Side-chain swaps in an antibody Fv against a VbhA family antitoxin

The target was a VbhA family antitoxin protein from Janthinobacterium.

Target sequence: MPDIQPPATTDIVSLDAARQRRHYIDLANAHPAWLEIKASWALEGIELVDDNAVDAGRMIAGDITYAQLINELRIKHSRQTLSDSVAL

Starting Fv, with heavy (HC) and light (LC) chains each numbered sequentially: VH: QVHLQQSGAELLRPGTSVKMSCKASGYTFTKYGMGWTKQRPGHGLEWIGDIFPVFGVVNYNEKFKGKATLTADKSSSTAYMQFSSLTSEDSAIYYCARKPLFSIDDDAYDYWGQGTSVTVSS VL: DIILTQDELSNPVTSGESVSISCRSSKSLLLSEGFTLLNWFLQRPGQSPQLLIYLASKRYSGVSDRFSGSGSGTDFTLEISRVKAEDVGVYYCQQDLELPYTFGGGTKLEIK

Predicted starting complex, target first:
Amino acid sequence: MPDIQPPATTDIVSLDAARQRRHYIDLANAHPAWLEIKASWALEGIELVDDNAVDAGRMIAGDITYAQLINELRIKHSRQTLSDSVAL
Amino acid sequence: QVHLQQSGAELLRPGTSVKMSCKASGYTFTKYGMGWTKQRPGHGLEWIGDIFPVFGVVNYNEKFKGKATLTADKSSSTAYMQFSSLTSEDSAIYYCARKPLFSIDDDAYDYWGQGTSVTVSS
Amino acid sequence: DIILTQDELSNPVTSGESVSISCRSSKSLLLSEGFTLLNWFLQRPGQSPQLLIYLASKRYSGVSDRFSGSGSGTDFTLEISRVKAEDVGVYYCQQDLELPYTFGGGTKLEIK
Repeated sequence: MPDIQPPATTDIVSLDAARQRRHYIDLANAHPAWLEIKASWALEGIELVDDNAVDAGRMIAGDITYAQLINELRIKHSRQTLSDSVAL
Repeated sequence: QVHLQQSGAELLRPGTSVKMSCKASGYTFTKYGMGWTKQRPGHGLEWIGDIFPVFGVVNYNEKFKGKATLTADKSSSTAYMQFSSLTSEDSAIYYCARKPLFSIDDDAYDYWGQGTSVTVSS
Repeated sequence: DIILTQDELSNPVTSGESVSISCRSSKSLLLSEGFTLLNWFLQRPGQSPQLLIYLASKRYSGVSDRFSGSGSGTDFTLEISRVKAEDVGVYYCQQDLELPYTFGGGTKLEIK
């Protein structure tokens, strides 16, 4: 897990980040399109979690692009598929 | 039957603006994004941007920011593209094309409109 | 921006022959296992583009099995077997790995 070390941040900065994260999750979970993609991926055996909802919320808010979002979901699918193959 | 019906040809003067439309039928409009491309002879196809009506989100090619404005009306299942400050470089055929939303396997432009020809003349 | 380069075909093709159309990318289009983000379109004379191949090698629904796509990095090929008159047009490759999405310059297929 390289390079996702939190910076030396104050409690105020950490609290703002937690509020923004919750905001994005709420945005995503309120949207029909996101709920449909979660259901579709669950049929593929991949559970989309809060980190994925944050990215969807960022897209809805205009903070990342659809291309960035869909590619993160594709990478997650590939990681799950590769893991299943190696288990044999 | 999926169909994208684009507005008719436009003959316009430099410095004016144009708003063209793409009316969708045969599918649930909000389950898809709509992309726009520009085609000029000798310049191939250029991606302008995508609109995602369910979110009200637009992703632009930086080249067309400030030039193109993408909007959509969910109630009429119609996407729009407006070009401002027209020049002869804007003379082209403009296509709308839909793409499935959040489909990891087939997230590609699978149905295209017939094109709107724009001619900018003095 | 990712640049896609397509070569011209040197000669018109005889009906019934096979032809290969190349597309080269300035950057690898491999996102992850199973996701090589290169699409192929055909634009017949006077018509809008139509999707043939997505994810480098997957045929779109209703597309003839005479069309086959391959490649996984920067070099891609569209193979057309038993070329028919209806295959005449311009073939474009297109990447959707990163914005702005870009198209190749097109490869014109003509039948003599």

All structures and effects on binding were predicted by a computer model, and none was measured.

Round 1 tried HC V54F + HC S103G + LC S32N, which ranked far worse than the starting parent sequence. In the parent, HC V54 rested on target A33, HC S103 grazed target Y66 and I70, and LC S32 touched target I75 and hydrogen-bonded to target S78. The variant could not be placed reliably, so its contacts were unknown. Crowding by the phenylalanine, a looser CDR-H3 or a lost hydrogen bond could each have contributed.

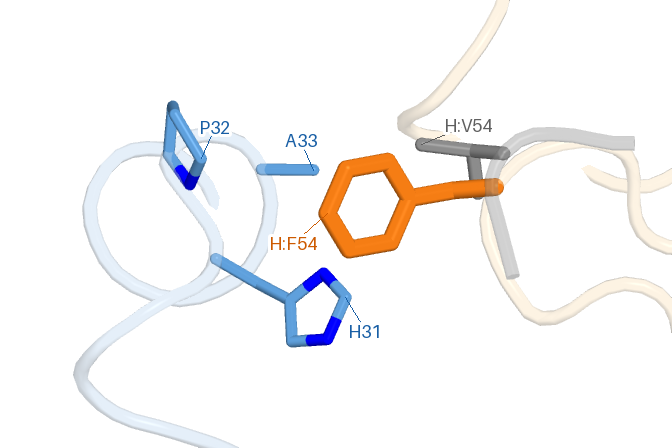
HC V54F is shown near target H31, P32 and A33, with the old side chain gray, the new one orange and target residues blue. In every panel, a dashed line is a polar contact in that particular model; the text counts only contacts that most of the models share.

In round 2, HC I104V + LC L97G underperformed heavily in silico. HC I104 had lain against L73, R74 and H77 on a target helix, its backbone bonded to R74, while the LC L97 backbone bonded to target N71. No trustworthy complex emerged. Backbone bonds can in principle survive a swap, so the shorter valine or the flexible glycine may have disturbed how the loops sat.

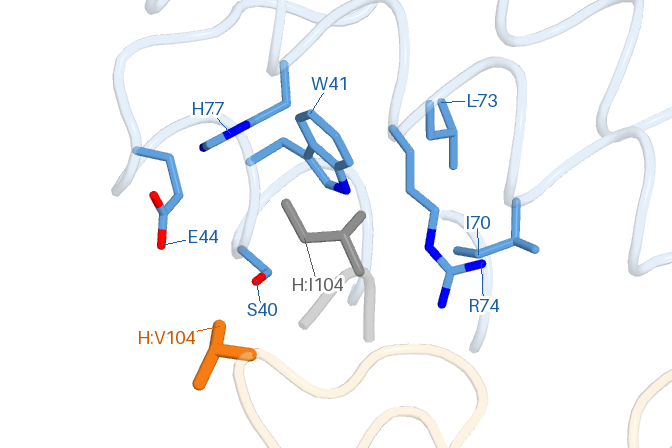
HC I104V is overlaid on the parent's pose, near target L73, R74 and H77.

The swaps of round 3, HC V54I + HC I104Y + LC F35W, were expected to reduce affinity sharply. Each enlarged a side chain already in contact: HC V54 with target A33, and both HC I104 and LC F35 with target R74 and H77. Too much bulk along that helix was a plausible cause, but the new pose was too uncertain to confirm it.

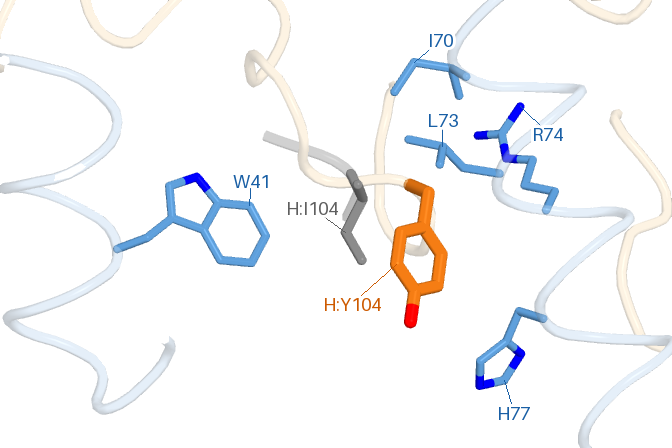
HC I104Y appears with target W41, I70, L73, R74 and H77.

Round 4 paired HC I104D + LC E33F and was far inferior by the score. Aspartate might look like a partner for target R74, but it removed the hydrophobic surface that had met target L73, R74 and H77. LC E33 had bonded to target S78 through its backbone. Without a dependable structure, neither swap could be singled out.

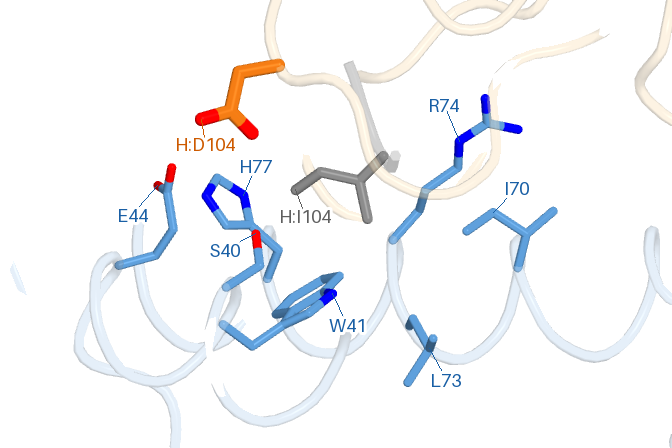
HC I104D is superimposed on the parent's pose beside target L73, R74 and H77.

HC F102W + LC L97I + LC L99F, in round 5, ranked much worse. HC F102 had contacted target Y66 and L69, with a backbone bond to Y66. In CDR-L3, LC L97 had bonded to target N71 and LC L99 had covered target T65 and A67. The model found no convincing placement, perhaps because larger rings and altered branching did not fit around the start of this helix.

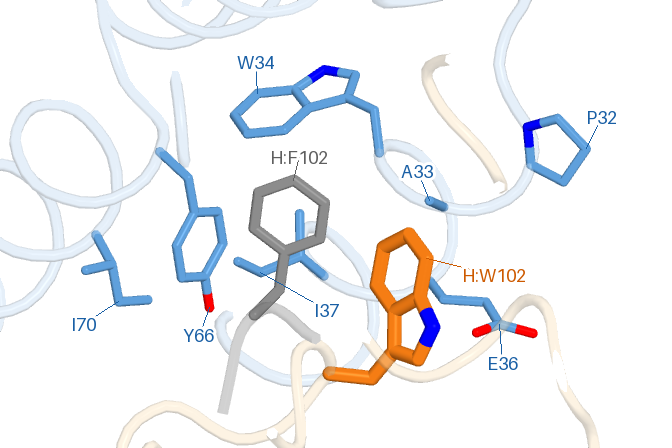
HC F102W is laid onto the parent's pose among target W34, I37, Y66 and I70.

Round 6 introduced HC K31N + HC F52I + HC S103M and ranked about level with the parent sequence, which was retained. Where HC K31 had lacked a steady partner, asparagine bonded to target S40 and touched target W41, which HC M103 also reached. However, HC I52 kept only target Y66 and let go of target M59. HC V57 also left target M59, and HC N59 lost its bond to the target Y66 backbone. The gains and losses seemed to cancel.

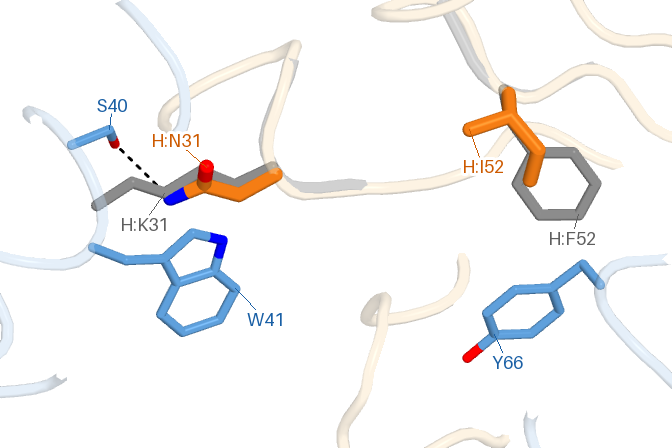
HC K31N + HC F52I are shown with target S40, W41 and Y66, the old binder laid onto the new pose.

For round 7, HC L101Y + LC L31S brought a large predicted reduction in affinity. HC L101 had leaned on target Y66, and LC L31 on target N71, R74 and I75. Both swaps put a hydroxyl where leucine had offered only hydrocarbon, and serine also gave up much of the surface. That may have weakened the packing, though the variant's position remained unresolved.

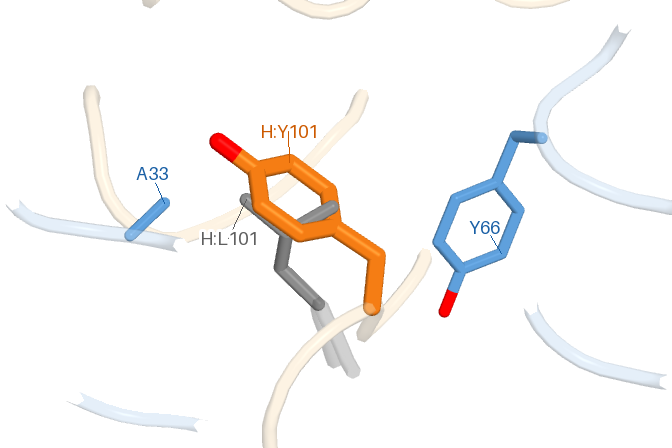
HC L101Y is overlaid on the parent's pose near target A33 and Y66.

Round 8 tried HC T30V + LC F35Y + LC L99D, which ranked better and became the parent sequence. HC T30 had made no lasting contact, whereas valine, similar in shape but nonpolar, settled against target A33 and I37. LC Y35 preserved the ring's contacts with target R74 and H77, and LC D99 traded packing on target T65 and A67 for a hydrogen bond to T65. HC K31 now reached target I37 and S40, and HC V54 reached target W34. Fuller engagement of that helix probably helped, although the swaps were not tested separately.

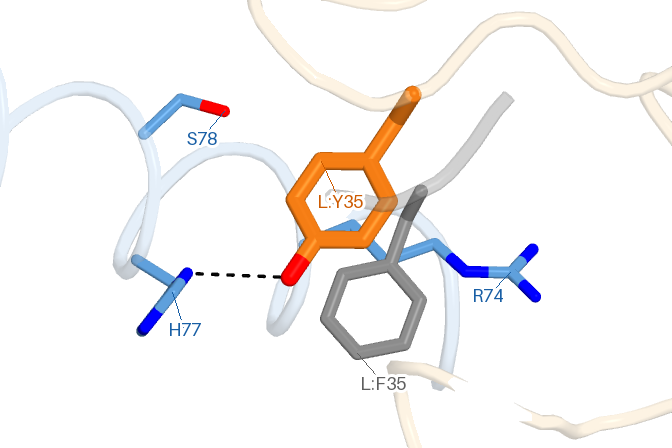
LC F35Y is shown beside target R74, H77 and S78.

In round 9, HC F52G + LC Y35V + LC L37F greatly underperformed the new parent in silico. The swaps removed the HC F52 ring from target M59 and Y66, removed the LC Y35 ring from target R74 and H77, and enlarged LC L37 beside target R74. No reliable pose remained, possibly because aromatic packing was stripped from both chains at once.

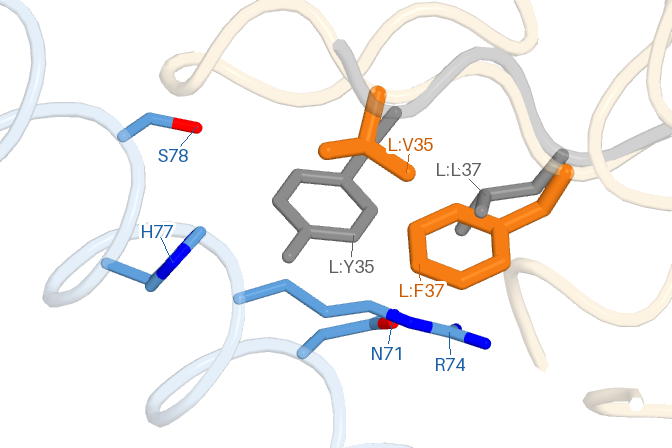
LC Y35V + LC L37F are laid onto the parent's pose with target N71, R74, H77 and S78.

Round 10, HC F52Y + LC Y35E, was also far inferior by the score. The added hydroxyl may have been awkward beside target M59 and Y66, and glutamate, despite a charge complementary to target R74, lacked the flat face that had met R74 and H77. The predicted complex was too doubtful to distinguish these explanations.

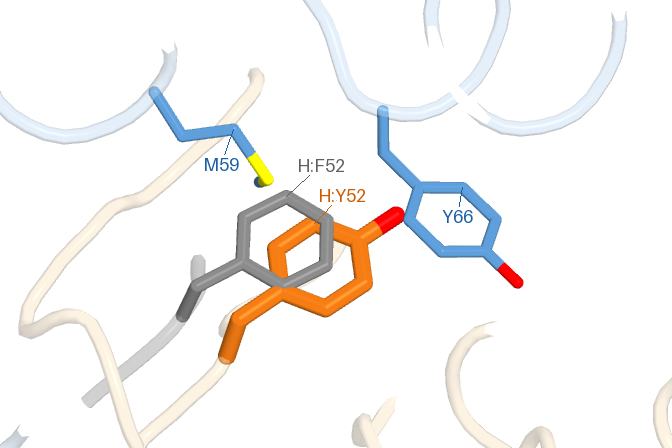
HC F52Y appears next to target M59 and Y66.

HC N59Y + HC K99R, in round 11, was expected to enhance affinity, and both swaps were carried forward. HC N59 had touched target T65 and bonded to the target Y66 backbone. Tyrosine lay against both residues and bonded to the target I64 backbone instead. HC R99 lost the lysine's contact with target Y66, while HC L101 gained target M59. Broader coverage of the target loop may have outweighed the contacts lost by HC V57 and LC D99.

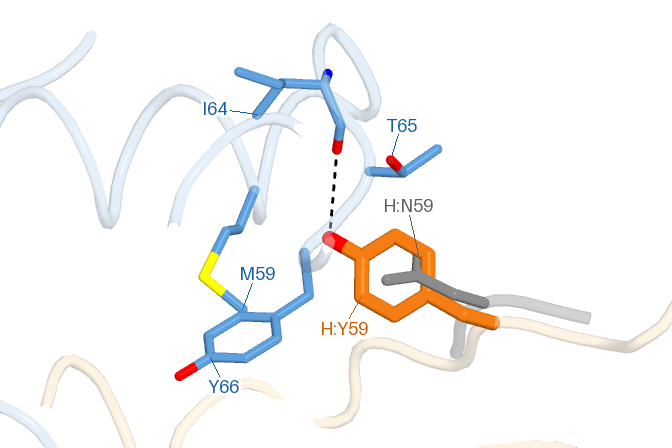
HC N59Y is shown with target M59, I64, T65 and Y66.

Round 12 made HC Y59N + HC D107P, which ranked about the same and was not adopted. Asparagine returned to its bond with the target Y66 backbone, and proline gave up the aspartate's hydrogen bond to target Y66 and salt bridge with target R74. HC V57 and HC R99 picked up some packing, but the contacts did not explain why the losses cost so little.

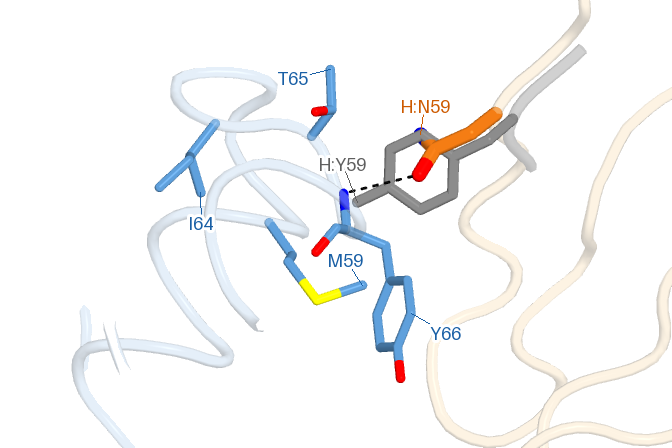
HC Y59N is drawn alongside target M59, I64, T65 and Y66.

Round 13 reversed two earlier swaps with HC V30T + LC Y35F and ranked far worse. Threonine lost the valine's contacts with target A33 and I37, and both HC V54 and HC F102 came away from target W34. LC F35 still met target R74 and H77. This pointed to the hydrophobic HC V30 as the more important residue, though a role for the tyrosine hydroxyl could not be excluded.

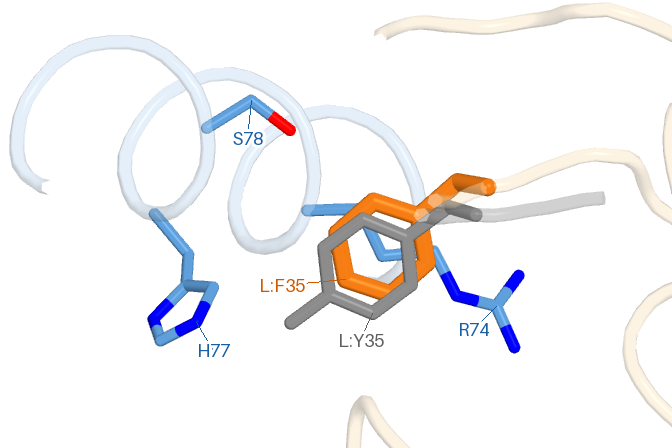
LC Y35F appears with target R74, H77 and S78.

With HC F52V + HC S103Y, round 14 underperformed by a wide margin in silico. Valine kept target M59 but no longer reached target Y66, while the new tyrosine found target W41. HC K31 lost its bond to target S40, and HC V54 lost target W34. As in round 6, reaching W41 while shrinking HC F52 brought no net gain, perhaps because neighboring contacts were displaced.

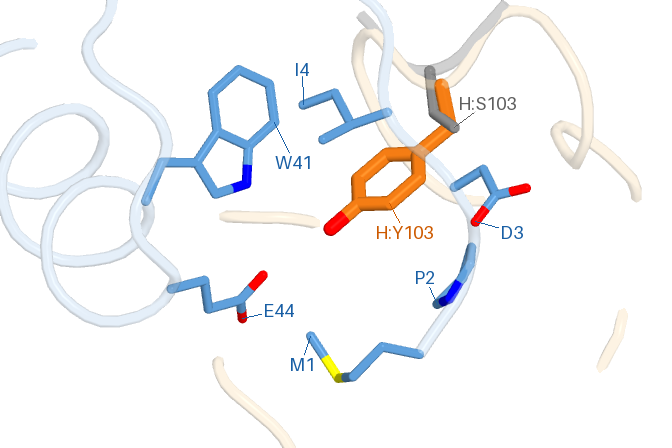
HC S103Y is shown near target W41, E44 and the N-terminal residues M1 to I4.

Round 15 tested HC V57I + LC L37W, which was expected to reduce affinity substantially. Isoleucine made firmer contact with target M59, and tryptophan still met target R74. Elsewhere, HC V30 lost target I37, HC L101 lost target M59, and HC R99 came close to the likewise positive target R74. The added bulk may have shifted the whole interface unfavorably.

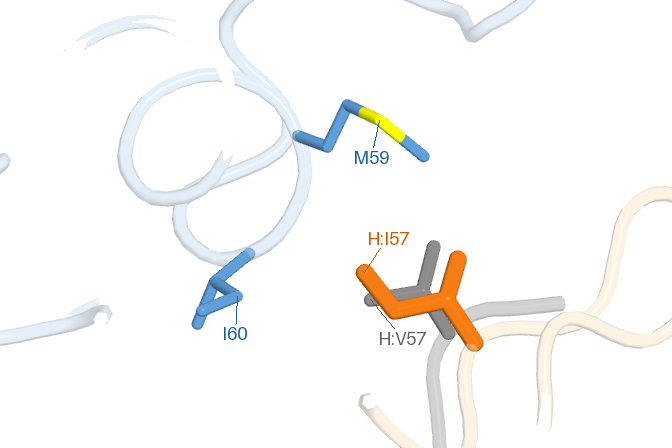
HC V57I is drawn beside target M59 and I60.

In round 16, HC Y59N + LC Y35G was inferior by the score. Asparagine again bonded to the target Y66 backbone, but glycine offered nothing to target R74 and H77. The bonds from HC I104 to target R74 and from HC D107 to target Y66 also disappeared. Since HC Y59N had been tolerated with another partner in round 12, the missing LC ring was the likelier cause.

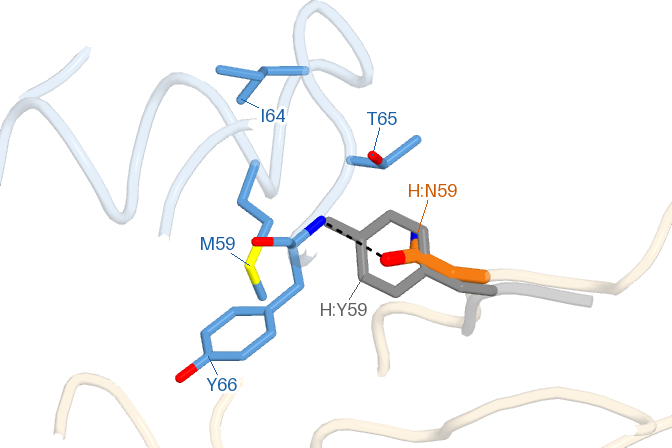
HC Y59N appears among target M59, I64, T65 and Y66.

Round 17 combined HC L101F + LC D96N, which outperformed the parent sequence in silico and replaced it. Phenylalanine kept the leucine's contacts with target M59 and Y66 and extended to target I37. HC V57 and HC Y59 also gained target M59, and the HC Y59 hydrogen bond moved to the target Y66 backbone. LC N96 merely brushed target R74, as the aspartate had brushed target N71. A nonpolar ring bridging hydrophobic residues was the more visible explanation, but removing the LC charge may also have mattered.

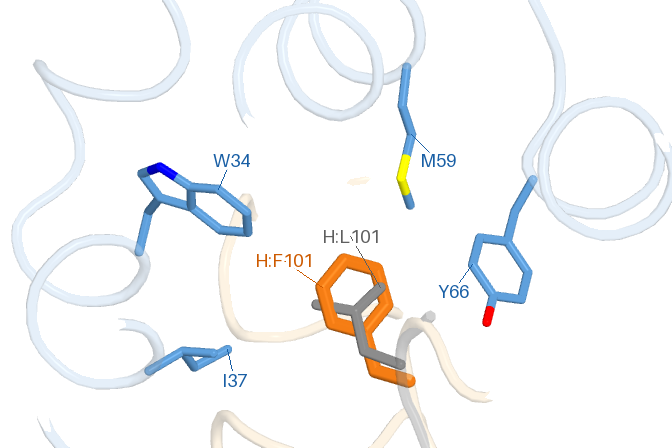
HC L101F is shown with target W34, I37, M59 and Y66.

Round 18 tried HC K31I + HC Y59M + LC D99F and ranked far worse. By then HC K31 lay along target I37, S40 and W41, with a hydrogen bond to S40 and a salt bridge to target E44, neither of which an isoleucine side chain could supply. Methionine removed the ring covering target M59, T65 and Y66, and LC F99 added bulk near target A67. With no credible pose, the loss could not be apportioned.

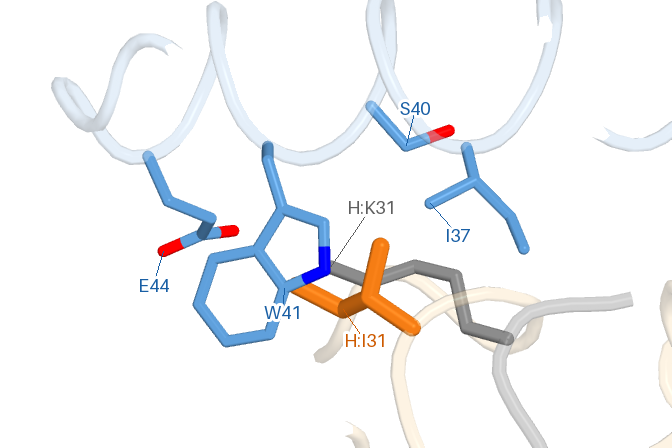
HC K31I is drawn with target I37, S40, W41 and E44.

The best design came from round 17 and ranked far better than the start, with a confidently predicted interface. It carried HC T30V + HC N59Y + HC K99R + HC L101F + LC F35Y + LC D96N + LC L99D.

Final sequence: VH: QVHLQQSGAELLRPGTSVKMSCKASGYTFVKYGMGWTKQRPGHGLEWIGDIFPVFGVVYYNEKFKGKATLTADKSSSTAYMQFSSLTSEDSAIYYCARRPFFSIDDDAYDYWGQGTSVTVSS VL: DIILTQDELSNPVTSGESVSISCRSSKSLLLSEGYTLLNWFLQRPGQSPQLLIYLASKRYSGVSDRFSGSGSGTDFTLEISRVKAEDVGVYYCQQNLEDPYTFGGGTKLEIK

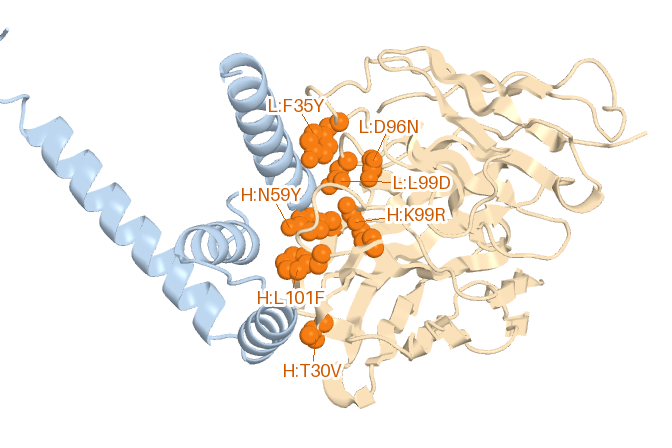
The whole final complex is shown with the target pale blue, the binder pale orange and the side chains changed from the start as orange spheres.

Overall, the predictions favored a heavy chain that spread hydrophobic side chains across target A33, W34, I37, M59 and Y66. That meant compact valines at HC 30 and 54 and aromatic rings at HC 52, 55, 59 and 101, with HC F102 alongside and HC K31 reaching target S40 and E44. Along the target helix from I70 to S78, they favored aliphatic residues at HC 104, LC 31 and LC 37, a tyrosine at LC 35, and hydrogen bonds from LC S32 and the backbones of LC E33 and LC L97. The HC D107 salt bridge appeared less essential, and asparagine at HC 59 and isoleucine at HC 52 were each tolerated in one edited combination.

Because swaps always came in groups, the cautions were inferences too. The predictions disfavored variants that replaced HC I104, enlarged HC V54 or LC L37, removed the ring at LC 35 or returned HC 30 to threonine. Around target R74, they favored keeping closely fitted packing over introducing acidic or much bulkier side chains.